# Designing a minibinder for DNA primase

The target is DNA primase from Gammaproteobacteria, possibly a single domain of it.

Target sequence: MAGRIPRTFIDDLITRVDIVDLIDNYVSLRKSGRNYTALCPFHNEKTPSFTVSSDKQFYYCFGCGAHGTAITFLMNYAHLNFPSHQNPHIRCQRQT

Starting binder: SAAALIALLMRLYNEVEDIFKKIIKEQKKVMEAKGEGKGATDADIMKQNFESDDAEDLIREAQEVDRKMQKALVALLLKLNN

This is the structural model for those sequences.
Amino acid sequence: MAGRIPRTFIDDLITRVDIVDLIDNYVSLRKSGRNYTALCPFHNEKTPSFTVSSDKQFYYCFGCGAHGTAITFLMNYAHLNFPSHQNPHIRCQRQT
Amino acid sequence: SAAALIALLMRLYNEVEDIFKKIIKEQKKVMEAKGEGKGATDADIMKQNFESDDAEDLIREAQEVDRKMQKALVALLLKLNN
Repeated sequence: MAGRIPRTFIDDLITRVDIVDLIDNYVSLRKSGRNYTALCPFHNEKTPSFTVSSDKQFYYCFGCGAHGTAITFLMNYAHLNFPSHQNPHIRCQRQT
Repeated sequence: SAAALIALLMRLYNEVEDIFKKIIKEQKKVMEAKGEGKGATDADIMKQNFESDDAEDLIREAQEVDRKMQKALVALLLKLNN
């Protein structure tokens, strides 16, 4: 459980948690109407099916059914072995 | 203590999951009342506008649990960083 949690991450959580701002740190979200879409971080796909509702403050993946709130996203994402292989910058490469 | 905060987070996480199961169930009822629910997947259900008062109450409940999770997570992270 130990590790160096960036203080800026903790400060952002203290001030407010908006699901779009939070998830955008890990997944490249694109605005689509009132929602945001992306490739799902929880399963492999080439067509974006991961949807984040700003209005309802939840996410849902129409490809695999992954779902949750802002904080459960962080908990689910941590189970993907976040620190060992991939970090947020890899979402910007457009590679598979 | 950190163990108590971790236990709280796991309990709240399970509450959110239970609430989402209820949201999907409630939305399925709404779709069936409109004649749209036959063969609907959970994904089809979640695409619907949440027009049911019960579904909107459940979404609000999930947001409230998430706020409790946020506070517990902050407390845990501060304890672990210190």

Every structure and binding outcome here comes from computation, and none from experiment.

## Helix 1 and the central contacts

What happens when E17N replaces the binder's helix 1 glutamate, which hydrogen-bonds to target H67? Predicted binding matches that of the reference, the best design so far and for now the starting binder. N17 makes no lasting contact, so the bond appears dispensable.

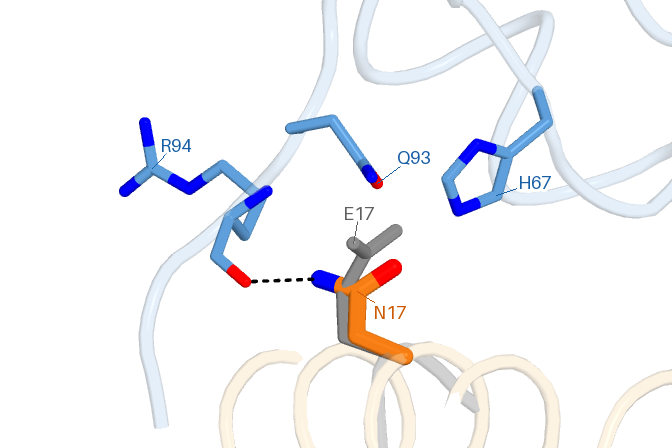
E17N near target H67, with the old side chain gray, the new one orange and target residues blue. Throughout, dashed lines are the polar contacts of just the one model drawn; only those that persist from model to model count as bonds in the text.

How does M46W/D66L fare? M46, on helix 2, rests against target F58 and Y60, while D66, on helix 3, hydrogen-bonds to target T69 and the I71 backbone. The pair is predicted to impair binding severely. W46 retains only Y60, and L66 merely touches I71. The lost hydrogen bonds may matter, but either substitution could be responsible.

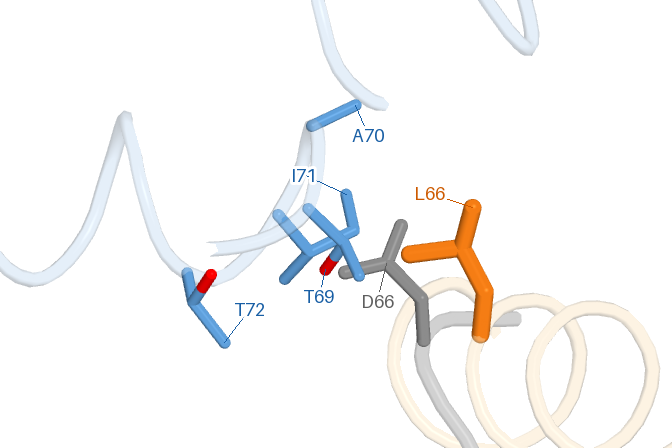
D66L beside target T69, A70, I71 and T72.

What about Y13K/D66N, which changes that aspartate again along with a helix 1 tyrosine lying against target T72, M75 and N76? Predicted binding holds steady. K13 touches M75 and keeps the tyrosine's hydrogen bond to N76. N66 preserves both of the aspartate's bonds, suggesting that a neutral amide can do the same job.

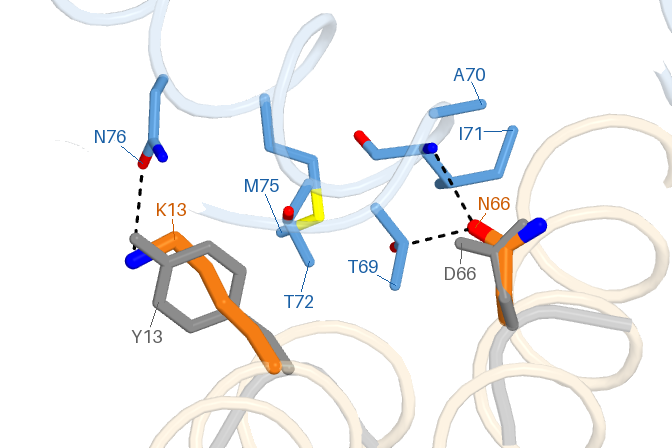
Y13K/D66N with target T69, I71, M75 and N76.

Does E17D, shortening the acid that bonds to target H67, make a difference? No change in binding is predicted. D17 still reaches H67, and binder V16 and M69 leave target T72 at no apparent cost.

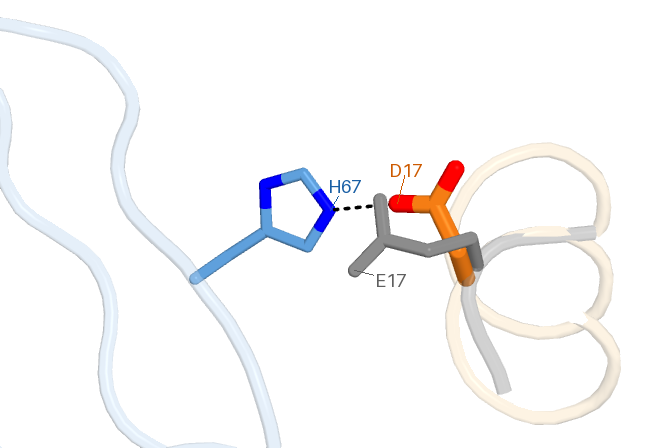
E17D beside target H67.

## Along helices 1 and 3

What does L77V/L80F do near the end of helix 3, where L77 meets target I5, F9 and I10 and L80 has no stable partner? It leaves predicted binding much as it was. V77 gives up F9 while F80 picks up target G3 and I5, so loss and gain may cancel.

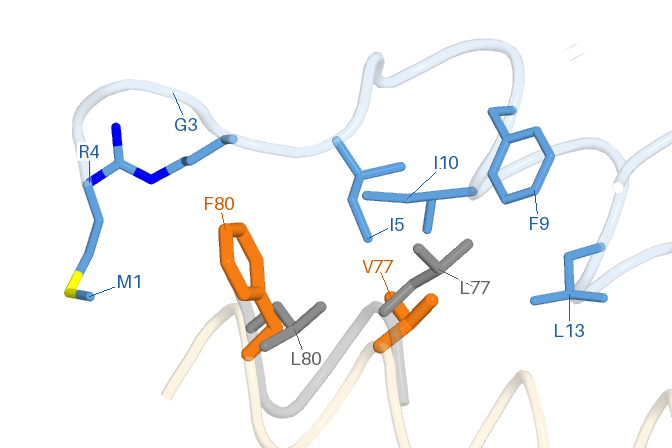
L77V/L80F with target G3, I5, F9 and I10.

What follows from Y13F, which removes the hydroxyl from the ring that hydrogen-bonds to target N76? The predicted effect on binding is negligible. F13 still covers target T72, M75 and N76, and the missing bond seems to count for little.

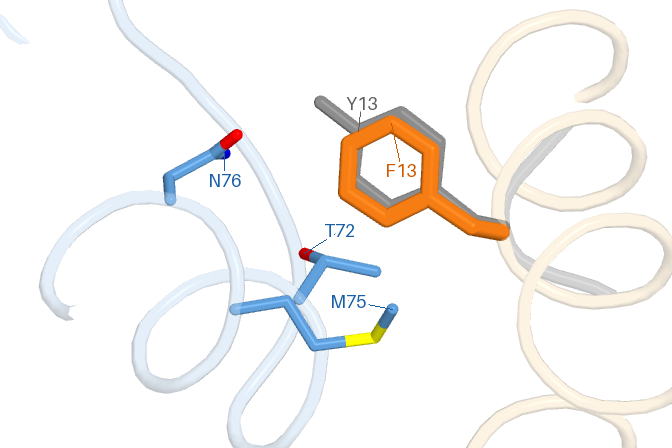
Y13F against target T72, M75 and N76.

How does V16T/D66L compare, altering the helix 1 valine on target T72 and the aspartate bonded to target T69 and I71? This trial is predicted to impair binding. The binder shifts, T16 only grazes the target, and L66 lies against target A70 and I71 without hydrogen bonds. Leucine's inability to form them is a plausible cause, though V16T may contribute.

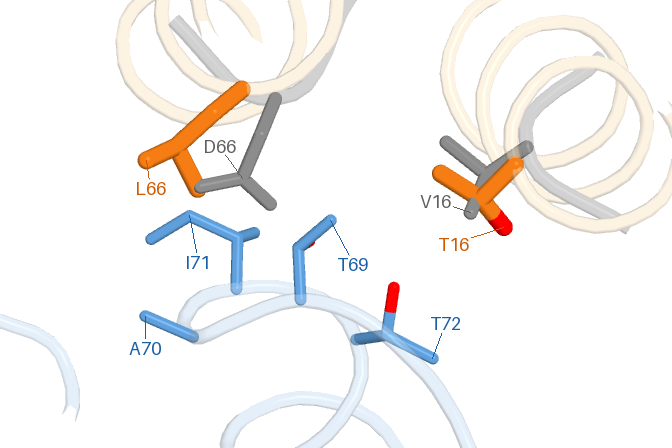
V16T/D66L near target T69, A70, I71 and T72.

What comes of E17D/E56Q, which changes the partner of target H67 and a helix 3 glutamate with no regular contact? Binding is predicted to stay level. D17 keeps its bond and Q56 remains unengaged, which probably explains the indifference.

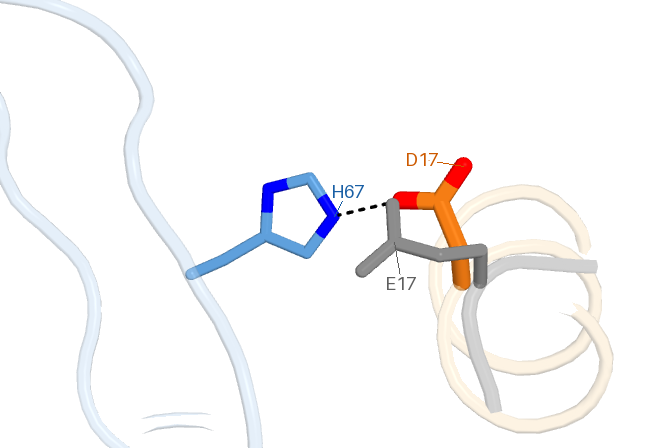
E17D next to target H67.

What is the effect of D66I/V74S, replacing the aspartate bonded to target T69 and I71 and the helix 3 valine against target L13 and I14? It is predicted to impair binding greatly, and no reliable bound arrangement emerges. Isoleucine cannot hydrogen-bond through its side chain and serine offers little hydrophobic surface, so both are suspects.

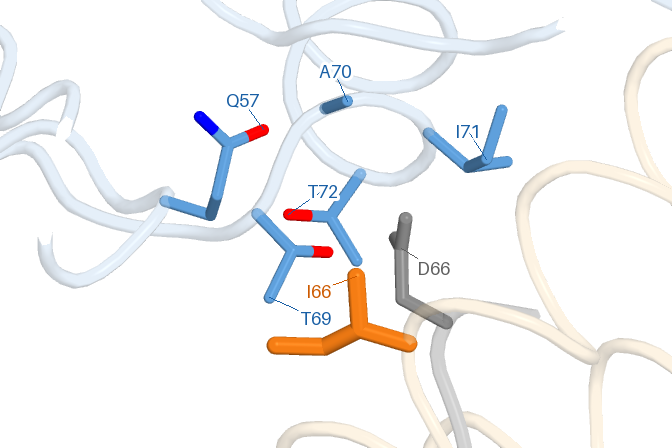
D66I overlaid on the reference pose, near target T69, A70 and I71.

## The aromatic patch and helix 3

How does F20W behave in place of the helix 1 ring nestled against target F58, H67 and G68? Predicted binding is essentially unchanged. W20 keeps F58 and H67 and trades G68 for target Y60, so this patch apparently has room for a larger ring.

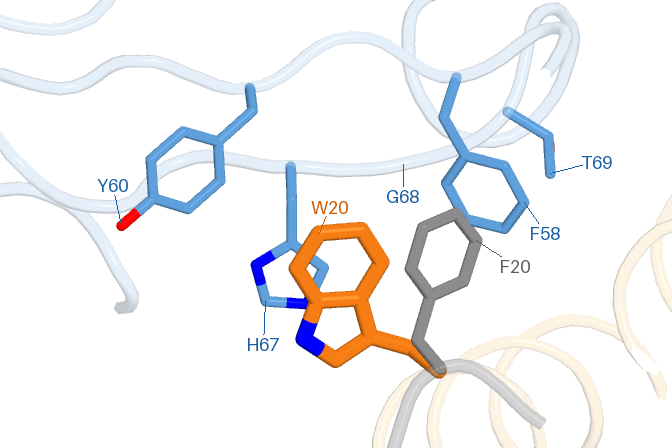
F20W among target F58, Y60, H67 and G68.

What about D42K/L77I, where D42 on helix 2 brushes target Y60 and L77 sits on target I5, F9 and I10? The two are predicted to leave binding about the same. K42 has no persistent contact, and I77 keeps all three partners, probably because it resembles leucine in size and hydrophobicity.

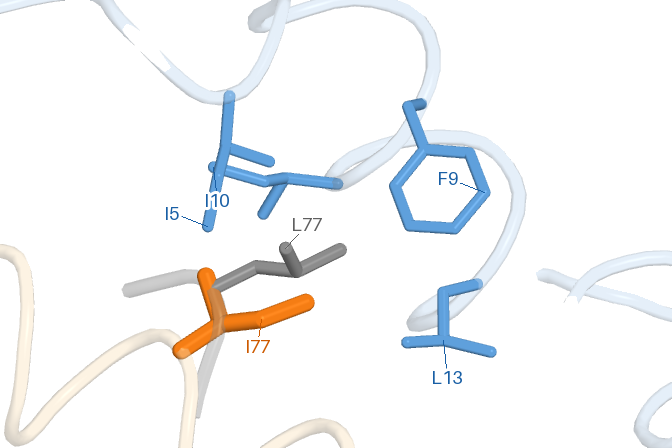
L77I against target I5, F9, I10 and L13.

What happens with F20Q, putting an amide where the ring meets target F58, H67 and G68? A large impairment of binding is predicted, with no dependable placement of the binder. Since phenylalanine and tryptophan both serve, the site likely needs a broad hydrophobic face.

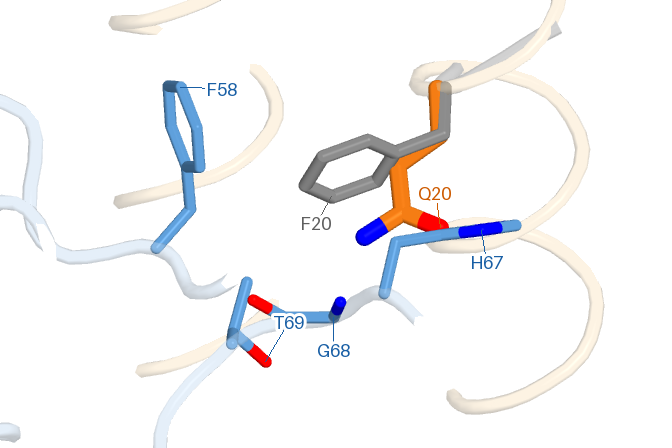
F20Q overlaid on the reference pose, near target F58, H67 and G68.

How does A62L/D66N fare on helix 3, where A62 just skims target T69 and D66 bonds to T69 and the target I71 backbone? It is predicted to improve binding and becomes the reference. L62 settles against target F58 and T69, N66 keeps both hydrogen bonds, and binder V16 gains T69. Leucine probably fills space that alanine left open, although this trial cannot divide the credit between the substitutions.

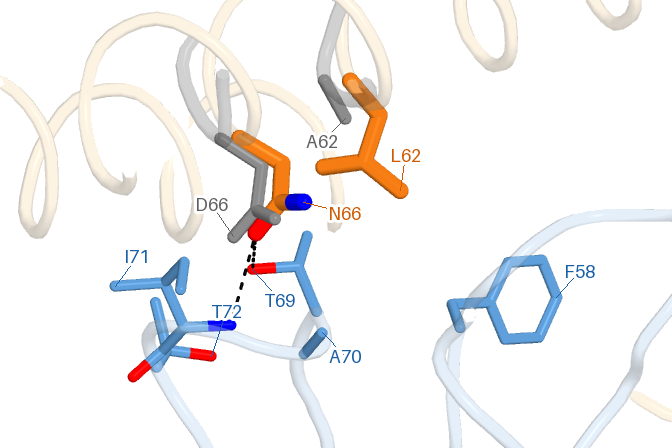
A62L/D66N with target F58, T69 and I71.

What does N66W do to the asparagine now bonded to target T69 and I71? The substitution is predicted to impair binding sharply. W66 spreads across target V17, T69, A70 and I71 but makes neither hydrogen bond. Together with the leucine and isoleucine variants, this suggests that hydrophobic contact cannot replace a compact polar group here.

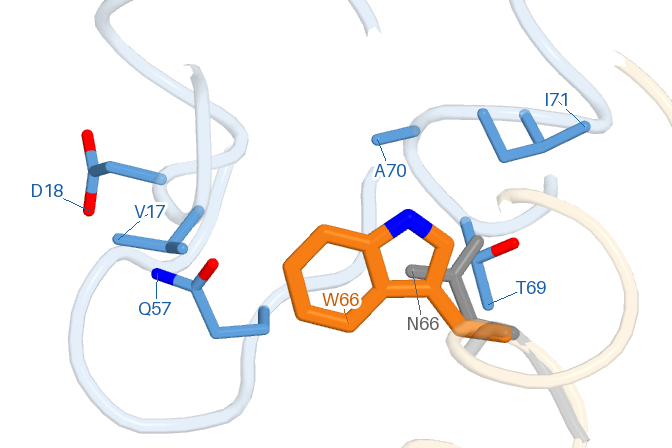
N66W among target V17, T69, A70 and I71.

## Toward the edges of the interface

Does L78E matter, placing an acid where a helix 3 leucine touches target I10? Predicted binding scarcely moves. E78 still touches I10 and adds a salt bridge to target R7, perhaps too exposed to water to bring a net gain.

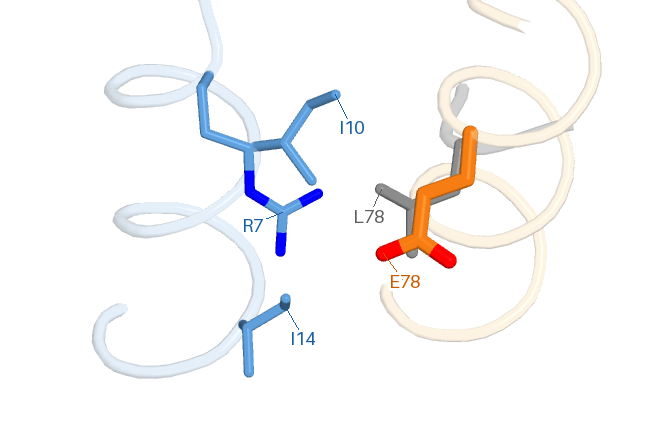
L78E with target R7, I10 and I14.

What results from M46K/L77K, with M46 resting on target F58 and Y60 and L77 on target I5, F9 and I10? Binding is predicted to be heavily impaired. The binder repositions, and K46 leaves F58 for target Y60 and F62. K77 loses I5 and F9, touching target I10 and I14 and forming a salt bridge with target D11. Charge probably suits these hydrophobic surfaces poorly, but neither lysine is tested alone.

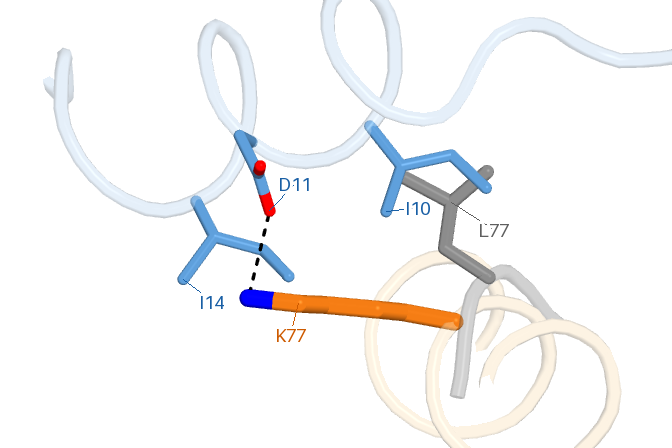
L77K near target I10, D11 and I14, with the old binder overlaid on the new pose.

What about G37A, at a binder loop glycine with no sustained target contact? This trial is predicted to improve binding, and it is carried forward as the reference. A37 makes no lasting contact either, but binder N49 now hydrogen-bonds to target K56, and binder F50 exchanges K56 for target N35. Alanine may stiffen the loop. The contacts alone do not explain the gain, since the same ones appear with N66W.

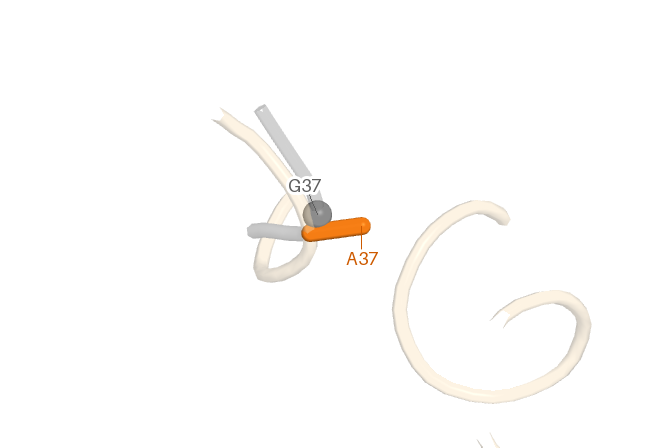
G37A, with no target residue close enough to draw.

How does L9A compare, trimming a helix 1 leucine that only lightly touches target M75? It is predicted to impair binding. A9 has no steady partner, binder N49 loses its bonds to target K56, and binder F50 returns from target N35 to K56. So light a contact hardly explains this, and L9 may instead help hold the binder's helices in place.

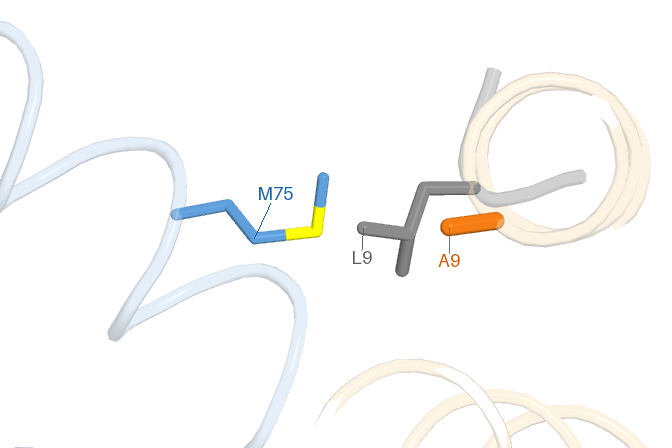
L9A near target M75.

## The whole interface

The best design carries G37A/A62L/D66N and is predicted to bind far better than the starting binder, with a confidently modelled interface.

Final binder: SAAALIALLMRLYNEVEDIFKKIIKEQKKVMEAKGEAKGATDADIMKQNFESDDAEDLIRELQEVNRKMQKALVALLLKLNN

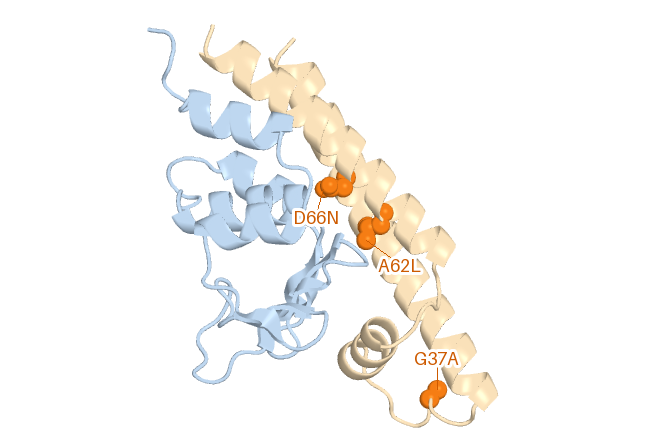
The final complex, with the target pale blue, the binder pale orange and the substituted side chains as orange spheres.

The predictions favor hydrophobic cover on two target surfaces, with a polar anchor between them. Around target F58, they favor an aromatic ring at binder position 20 and, with asparagine at 66, leucine at 62, alongside the retained M46 and F50. On target I5, F9, I10, L13 and I14, the binder presents L73, V74 and L77, with isoleucine or valine also tolerated at 77 in the pairs tried. The anchor is binder position 66, where asparagine or aspartate bonds to target T69 and the I71 backbone.

Away from these contacts, the predictions favor alanine at binder position 37 and keeping L9, while positions 13, 17 and 78 accept some variety. They argue against hydrophobic side chains at 66, glutamine at 20 and lysines at 46 and 77 together, and neither new salt bridge comes with better predicted binding.